# Mutating a helical minibinder against a Helicobacter pylori DUF874 protein

The starting design was a 65-residue minibinder whose two helices lay against a helix and neighbouring strands of a DUF874 family protein from Helicobacter pylori. All structures and binding outcomes here were computed, with no measured affinities behind them.

Target sequence: WKYSGLTIATSLLLAACSAGDTDKQIELEQEKQKTSNIETNNQIKVEQEKQKTEQEKQKTEQEKQKTEQQKQKTINTQRDLIKEQKDFIKYAEQNCQENHNQFFIKKLGIKGGIGIEVEAECKTPK

Starting binder: SELLKNLKKQYEAWSEVLAAFEEQLEEAEGDPDNKEIAKFIKKMIKLAKKILKKIGELIAEIANS

This is the structural model for those sequences.
């Protein structure tokens, strides 16, 4: 007899706690999922930034290699130019001496740091 | 740009050298006694053309850098 009201009150308290606990569990599960989604999206952003940085590093290295190749090509072309100018002067000198004349260099220099500027003369001996 | 300006000046100078030898070749070929001189001038023209080609390559390479 004493416990009939207590039993009804206990049943209502259990039903109220079960309903409140279920809503709290759903809310907690939604918050965990939002937190997990944020962490996943942040990791994706970090990985995308790492990939972007690595691609930029590769592009910079490729541009460096192209610049070095262009420098070497220009150095080789300069060397070839000087050689061809020397061959021109050498052949002119040889022909002058073979004809018993004197070869004079009137002007010799490098103008602008590339190539040979030369003025020469083949004169009969006095 | 200064480098490119100087290369164009060298190209002009060597073009004048080539033109002078081409003119001398026409004079030498008009006289059969100048056979050896004509041979020399032909060689000089060939060498000058090589030099002009190489200067042109340098101009193109620098313009593309």
């Amino acid at each position: 007899w004493k416990y009939s009201g207590l039993t009804i009150a206990t049943s209502l308290l259990l039903a109220a706690c079960s309903a409140g606990d279920t809503d709290k569990q759903i809310e907690l599960e939604q918050e965990k999922q939002k937190t997990s989604n944020i962490e996943t999206n942040n990791q994706i952003k970090v990985e995308q930034e790492k990939q972007k940085t690595e691609q930029e590093k590769q592009k910079t290295e490729q541009e460096k290699q192209k610049t070095e190749q262009q420098k070497q090509k220009t150095i080789n072309t300069q060397r070839d130019l000087i050689k061809e100018q020397k061959d021109f002067i050498k052949y002119a000198e040889q022909n002058c001496q073979e004809n018993h004349n004197q070869f004079f260099i009137k002007k010799l220099g490098i103008k602008g740091g590339i190539g040979i500027e030369v003025e020469a003369e083949c004169k009969t001996p006095k | 740009s200064e480098l490119l300006k100087n290369l164009k000046k060298q190209y002009e100078a060597w073009s004048e050298v080539l033109a002078a030898f081409e003119e001398q070749l026409e004079e030498a070929e008009g006289d059969p006694d100048n056979k050896e001189i004509a041979k020399f001038i032909k060689k000089m023209i060939k060498l000058a053309k090589k030099i002009l080609k190489k200067i042109g390559e340098l101009i193109a390479e620098i313009a593309n850098s």

The binder's second helix followed the target helix from Lys73 to Asn95, with Phe40, Met44, Leu47 and Ile51 gathered around the target's Phe88, Tyr91 and Ala92. Its first helix contributed Trp14 and Phe21 against Phe88, while Leu3, Leu7 and Gln10 met the target strand at Ile114.

Each design was built on the best so far, the incumbent, and compared with it. Below, residues numbered up to 65 belong to the binder, and higher numbers to the target.

## Glu61→Ile

Glu61 formed a salt bridge with the target's Lys73 and hydrogen bonds to Thr74 and Thr77. With isoleucine there, the binder's predicted hold was essentially unchanged, so the incumbent stayed. Ile61 still leaned on Lys73, suggesting that those polar bonds were dispensable.

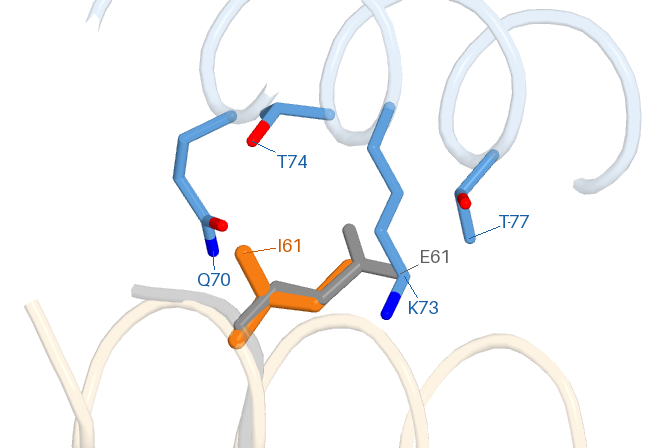
Glu61→Ile near Lys73, Thr74 and Thr77, with the old side chain gray, the new one orange and target residues blue. Only one of the repeated predictions is pictured each time, with dashes for its possible hydrogen bonds; the text follows the consensus of the predictions, so the two can differ.

## Phe21→Leu

Phe21 rested against the target's Phe88. Modelled engagement after the mutation was comparable to the incumbent's, and it was not kept. Leu21 touched both Phe88 and Phe103, so an aromatic ring seemed unnecessary here.

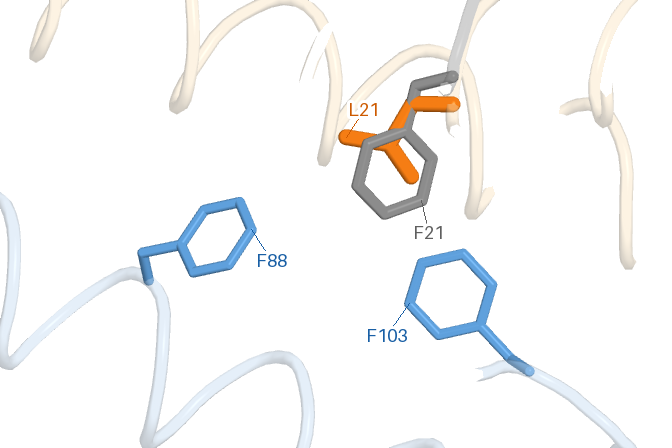
Phe21→Leu beside the target's Phe88 and Phe103.

## Met44→Lys/Lys54→Tyr/Glu61→Tyr

Met44 sat among Phe88, Tyr91 and Ala92, while Lys54 and Glu61 made salt bridges to Asp80 and Lys73. Together, the mutations greatly weakened predicted binding and were discarded. No reliable complex emerged. A charge in Met44's hydrophobic site was a plausible cause, though the tyrosines could also have contributed.

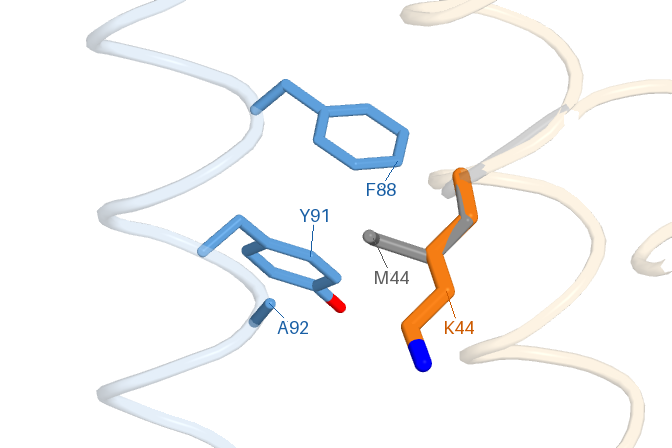
Met44→Lys, overlaid on the earlier pose, with the target's Phe88, Tyr91 and Ala92.

## Leu47→Val

Leu47 lay against the target's Phe88. The valine variant's affinity was estimated to be higher, and it became the incumbent. Val47 reached both Phe88 and Tyr91, and Ile51 picked up Leu81, although Phe40 lost Tyr91. The shorter, β-branched side chain may have let the helices settle together better.

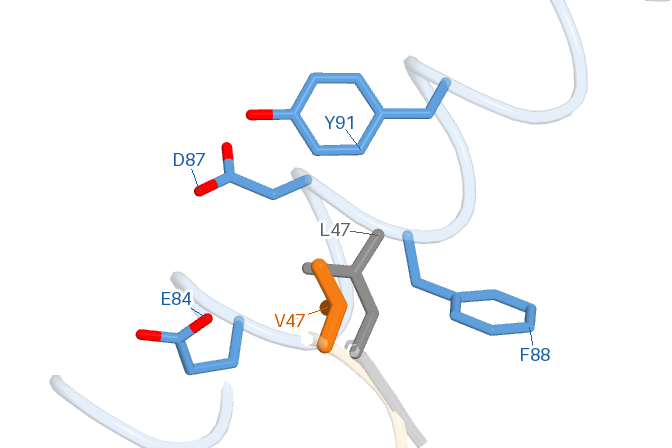
Leu47→Val near the target's Glu84, Phe88 and Tyr91.

## Lys43→Phe/Ile51→Leu

Lys43 touched Tyr91, and Ile51 nestled among Leu81, Glu84, Gln85 and Phe88. Predicted binding after this pair was far worse, so it was dropped. The binder could not be placed with confidence. Ile51's central position made its altered shape a suspect, but neither mutation was tested alone.

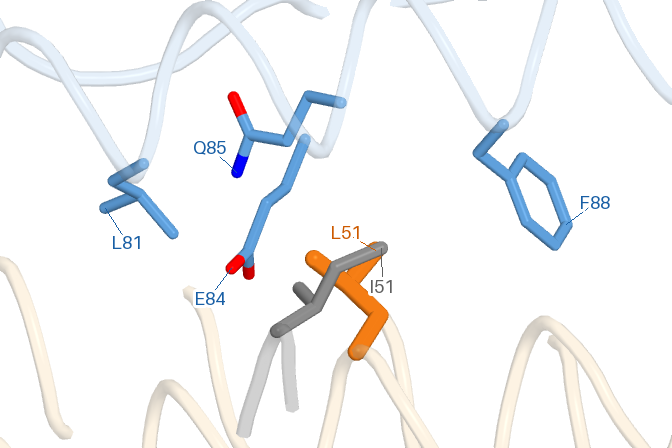
Ile51→Leu among the target's Leu81, Glu84, Gln85 and Phe88.

## Leu58→Ile

Leu58 contacted the target's Thr77 and Gln78. With isoleucine, the modelled hold loosened, and the incumbent stood. Ile58 kept both partners and added Ile114, but contacts between Phe40 and Ala92, Ile51 and Leu81, and Glu61 and Lys73 disappeared. Moving the branch toward the backbone may have shifted the whole helix.

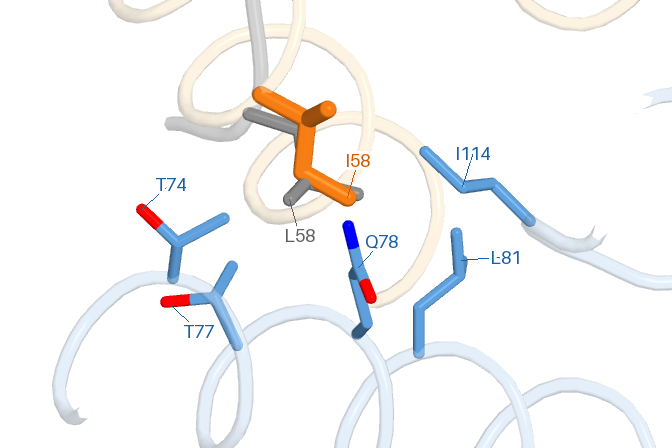
Leu58→Ile near the target's Thr77, Gln78 and Ile114.

## Leu3→Glu/Gln10→Tyr/Met44→Tyr

Leu3 leaned on Ile114, Gln10 hydrogen-bonded to that residue's backbone, and Met44 filled the site beside Phe88. Computed engagement was sharply reduced, and the design was set aside. No dependable binding geometry was found. A bulky ring at 44 might not have fitted, but the strand contacts were altered too.

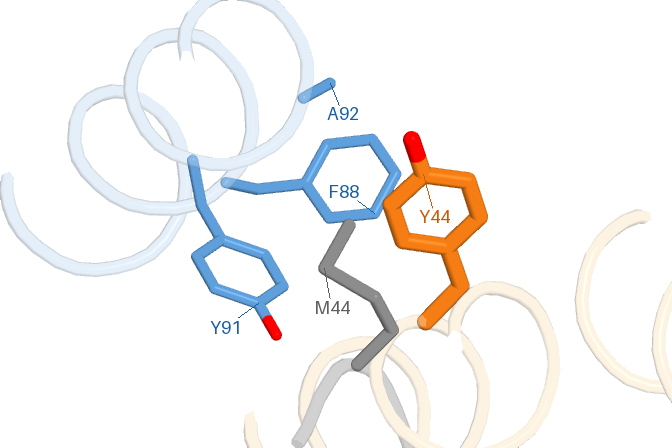
Met44→Tyr beside the target's Phe88, Tyr91 and Ala92.

## Gln10→Asn/Lys43→Arg/Lys54→Arg

Gln10 bonded to Ile114's backbone, Lys43 touched Tyr91, and Lys54 paired with Asp80 beside Leu81. These mutations weakened predicted binding and were not kept. Asn10 had no lasting partner, Arg43 stayed on Tyr91, and Arg54 moved its salt bridge to Glu84. Each swap preserved the general chemistry, so changed reach may have mattered, though the effects could not be separated.

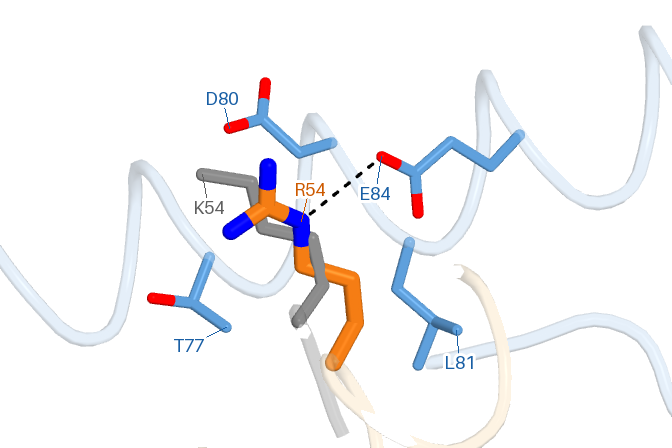
Lys54→Arg near the target's Asp80, Leu81 and Glu84.

## Met44→His

Met44 was in contact with Phe88, Tyr91 and Ala92. The histidine variant's affinity was estimated to be far lower, leaving the incumbent in place. This single mutation was enough to make the binder's placement uncertain. A rigid, polar ring probably could not substitute for methionine's flexible, nonpolar chain.

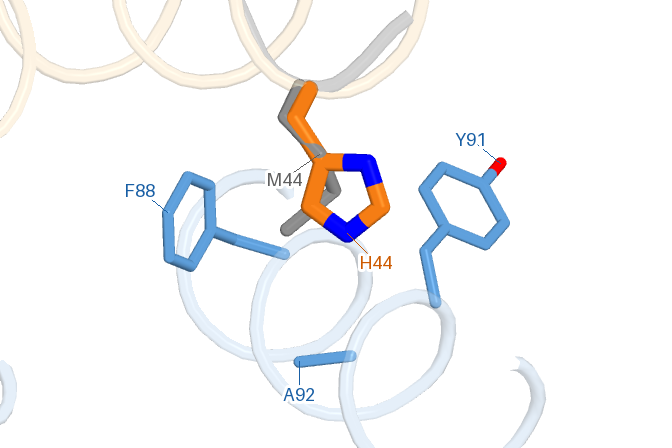
Met44→His, overlaid on the earlier pose, with the target's Phe88, Tyr91 and Ala92.

## Glu61→Thr

Glu61 lay against Lys73 and hydrogen-bonded to Thr74 and Thr77. Predicted binding with threonine was worse, and the mutation was dropped. Thr61 only grazed Gln70 and Thr74. Since isoleucine had been tolerated without hydrogen bonds, the loss of side-chain contact with Lys73 was perhaps the greater cost.

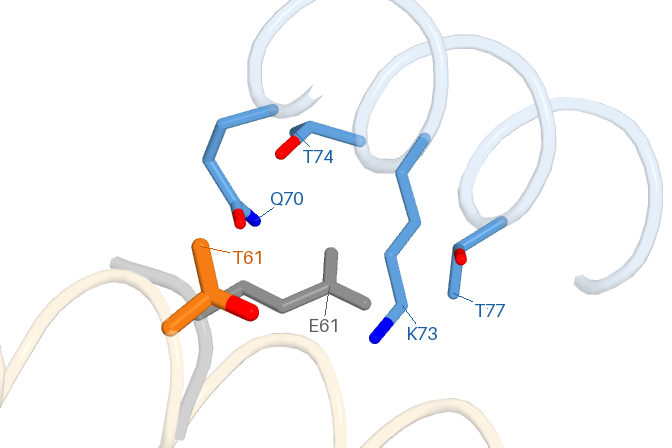
Glu61→Thr near the target's Gln70, Lys73 and Thr74.

## Ala13→His/Lys54→Leu

Ala13 had no consistent target partner, while Lys54 touched Leu81 and formed a salt bridge with Asp80. With both mutations, the predicted hold tightened, and this became the incumbent. His13 brushed Glu117, Leu54 fitted against Thr77, Asp80, Leu81 and Glu84, and Val47 gained Glu84. Covering Leu81 and the nonpolar parts of its neighbours may have outweighed the lost salt bridge, although His13 could have helped too.

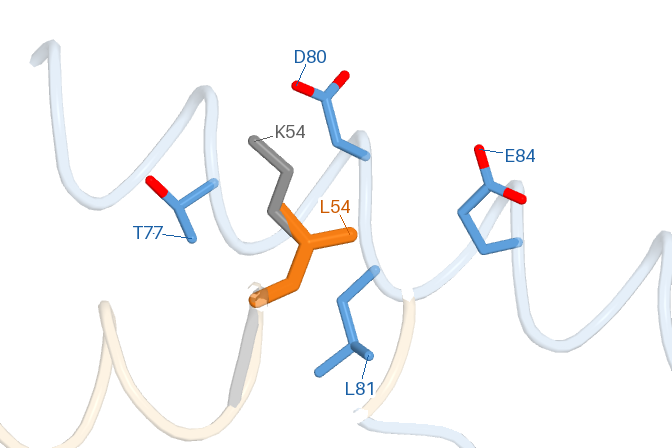
Lys54→Leu, with the old binder overlaid on the new pose, near the target's Thr77, Asp80, Leu81 and Glu84.

## Asn34→Gln/Ile55→Leu

Asn34 sat in a loop without a regular target contact, and Ile55 touched Leu81. Modelled engagement remained comparable, so neither mutation was adopted. Gln34 stayed unengaged and Leu55 kept Leu81, while Glu61 lost its bond to Thr77. Position 55 apparently accepted either isomer.

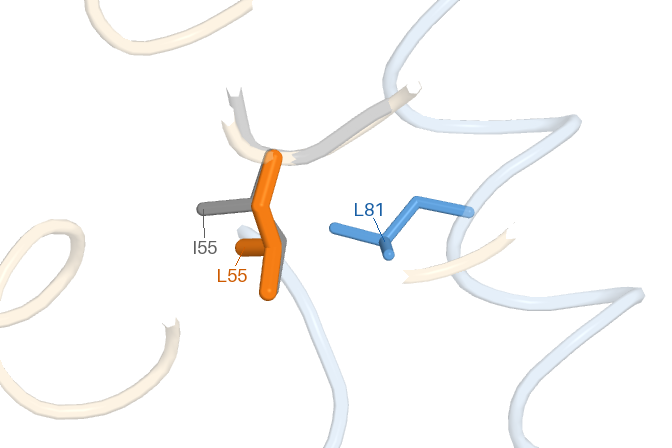
Ile55→Leu beside the target's Leu81.

## Leu3→Met/Val47→Ile/Ser65→Gln

Leu3 touched Ile114, Val47 met Glu84, Phe88 and Tyr91, and the terminal Ser65 had no stable partner. The mutations left predicted binding about as it was, and the incumbent stayed. Met3 and Ile47 preserved their predecessors' contacts, Leu7 regained Ile114, and Gln65 skimmed Gln70 and Thr74. The result was consistent with position 47 suiting either β-branched hydrophobic residue.

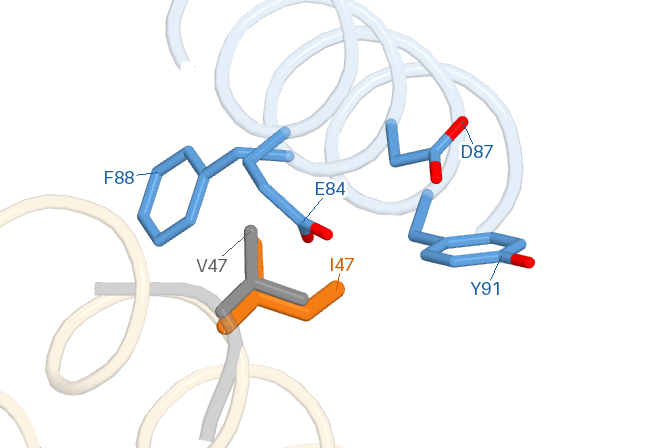
Val47→Ile near the target's Glu84, Phe88 and Tyr91.

## Asn34→Thr/Ala48→Glu/Ile51→Thr

Asn34 was unengaged, Ala48 lightly touched Phe88, and Ile51 occupied the patch from Leu81 to Phe88. This variant's affinity was estimated to be far lower, and it was discarded. Its docking could not be trusted. A charge and a hydroxyl next to Phe88 probably disrupted the hydrophobic centre, though no individual mutation could be blamed.

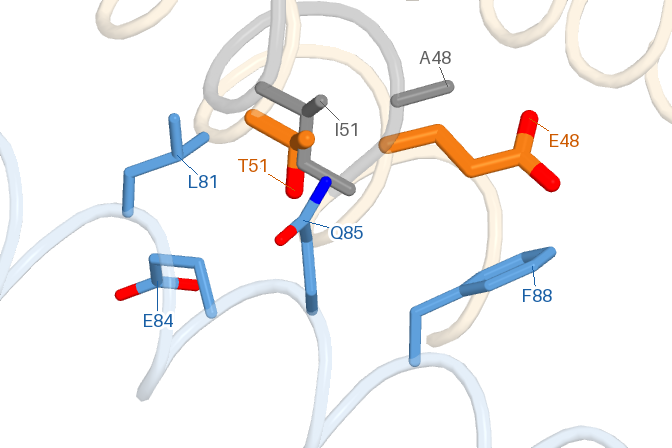
Ile51→Thr and Ala48→Glu near the target's Leu81, Gln85 and Phe88.

## Gln10→Asn/Lys43→Phe/Lys50→Arg

In the incumbent, Gln10 only grazed Gln85 and Gly115, Lys43 touched Tyr91, and Lys50 lay against Glu84. Predicted binding after these mutations was better, making this the new incumbent.

Asn10 hydrogen-bonded to Gln85 and the Ile116 backbone, Phe43 rested on Tyr91, and Arg50 formed a salt bridge with Glu84. His13 now met Glu117 and Val118, bonding to the latter's backbone, while Phe40, Val47 and Ile51 each gave up some contact. Firmer anchoring to the strand may have contributed. Asn10 and Phe43 had both appeared in designs predicted to be weaker, showing how risky it is to judge a mutation from one combination.

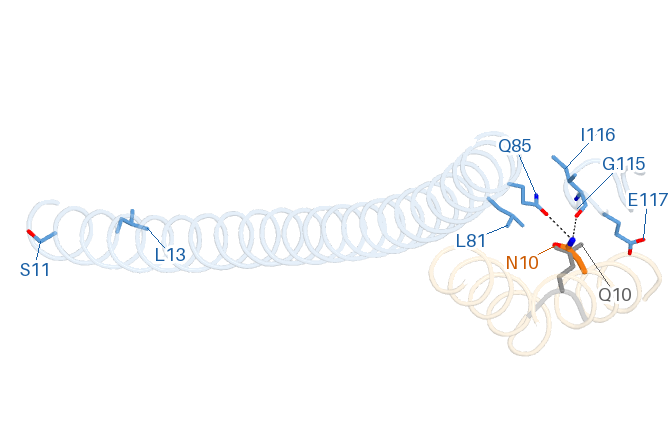
Gln10→Asn near the target's Gln85, Gly115 and Ile116.

## Leu3→Met/Lys9→Glu

Leu3 leaned on Ile114, and Lys9 made glancing contact with Glu117. With this pair, the computed hold was essentially unchanged, so the incumbent stayed. Glu9 formed a salt bridge with Lys111, while Met3 lost steady contact with the target. The changes may have cancelled out, or both may have mattered little.

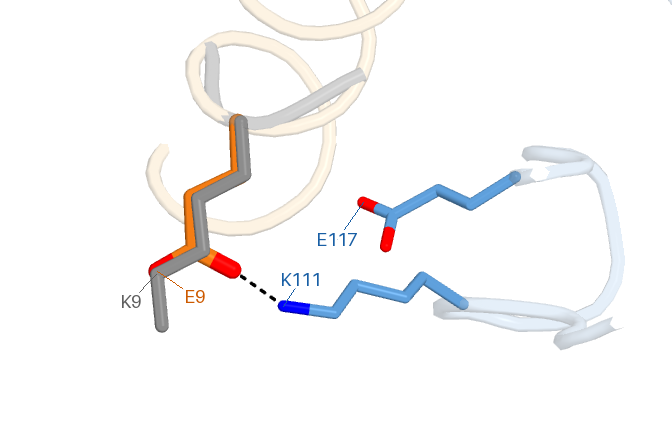
Lys9→Glu near the target's Lys111 and Glu117.

## Met44→Glu

Met44 still sat among Phe88, Tyr91 and Ala92. Modelled engagement with glutamate was greatly reduced, and the mutation was dropped. Glu44 touched Phe88 and hydrogen-bonded to Ala92's backbone but lost Tyr91, as did Val47, and Trp14 lost its bond to Gln85. Burying a carboxylate in this nonpolar site probably cost more than the new bond returned.

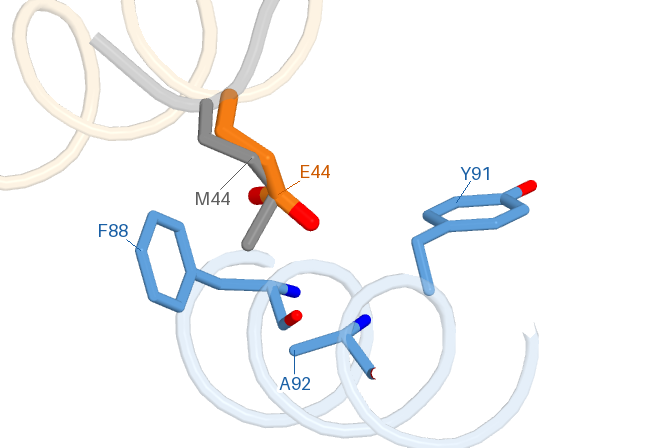
Met44→Glu beside the target's Phe88, Tyr91 and Ala92.

## The final design and what the target favors

The best design carried Gln10→Asn/Ala13→His/Lys43→Phe/Leu47→Val/Lys50→Arg/Lys54→Leu. It was predicted to bind far better than the start, with a confidently modelled interface.

Final binder: SELLKNLKKNYEHWSEVLAAFEEQLEEAEGDPDNKEIAKFIKFMIKVAKRILKLIGELIAEIANS

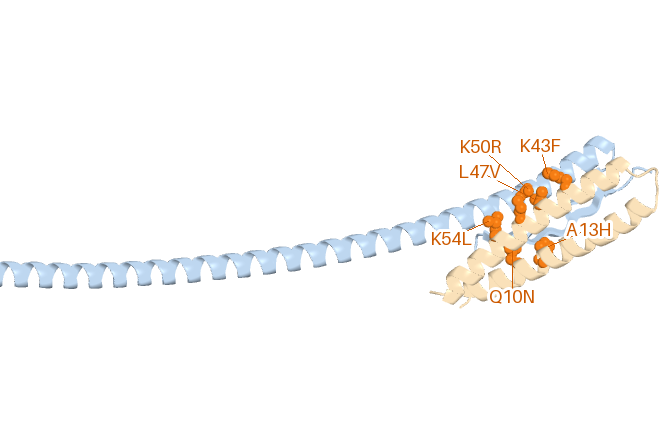
The final complex, with the target pale blue, the binder pale orange and side chains that differ from the start as orange spheres.

The predictions favored a hydrophobic centre around the target's Phe88, Tyr91 and Ala92, built from the binder's Met44, a β-branched residue at 47 and Ile51, and surrounded by Trp14, Val17, Phe21, Phe40 and Phe43. Toward the target's Leu81 and Thr77, they favored leucine at 54 and 58, with either leucine or isoleucine at 55.

Polar groups appeared best suited to the flanks, where Asn10, His13 and Trp14 bonded to the target strand's backbone and Arg50 paired with Glu84. The evidence for positions 10, 13, 43, 50 and 54 came only from combined mutations.

The clearest thing to avoid was a charged or polar residue at 44, where every replacement tried fared far worse in the predictions. Both designs that changed Ile51 did too, though other mutations came along. Isoleucine at 58 and threonine at 61 were also disfavored, and the salt bridges to Lys73 and Asp80 looked expendable when a well-fitting nonpolar side chain took over.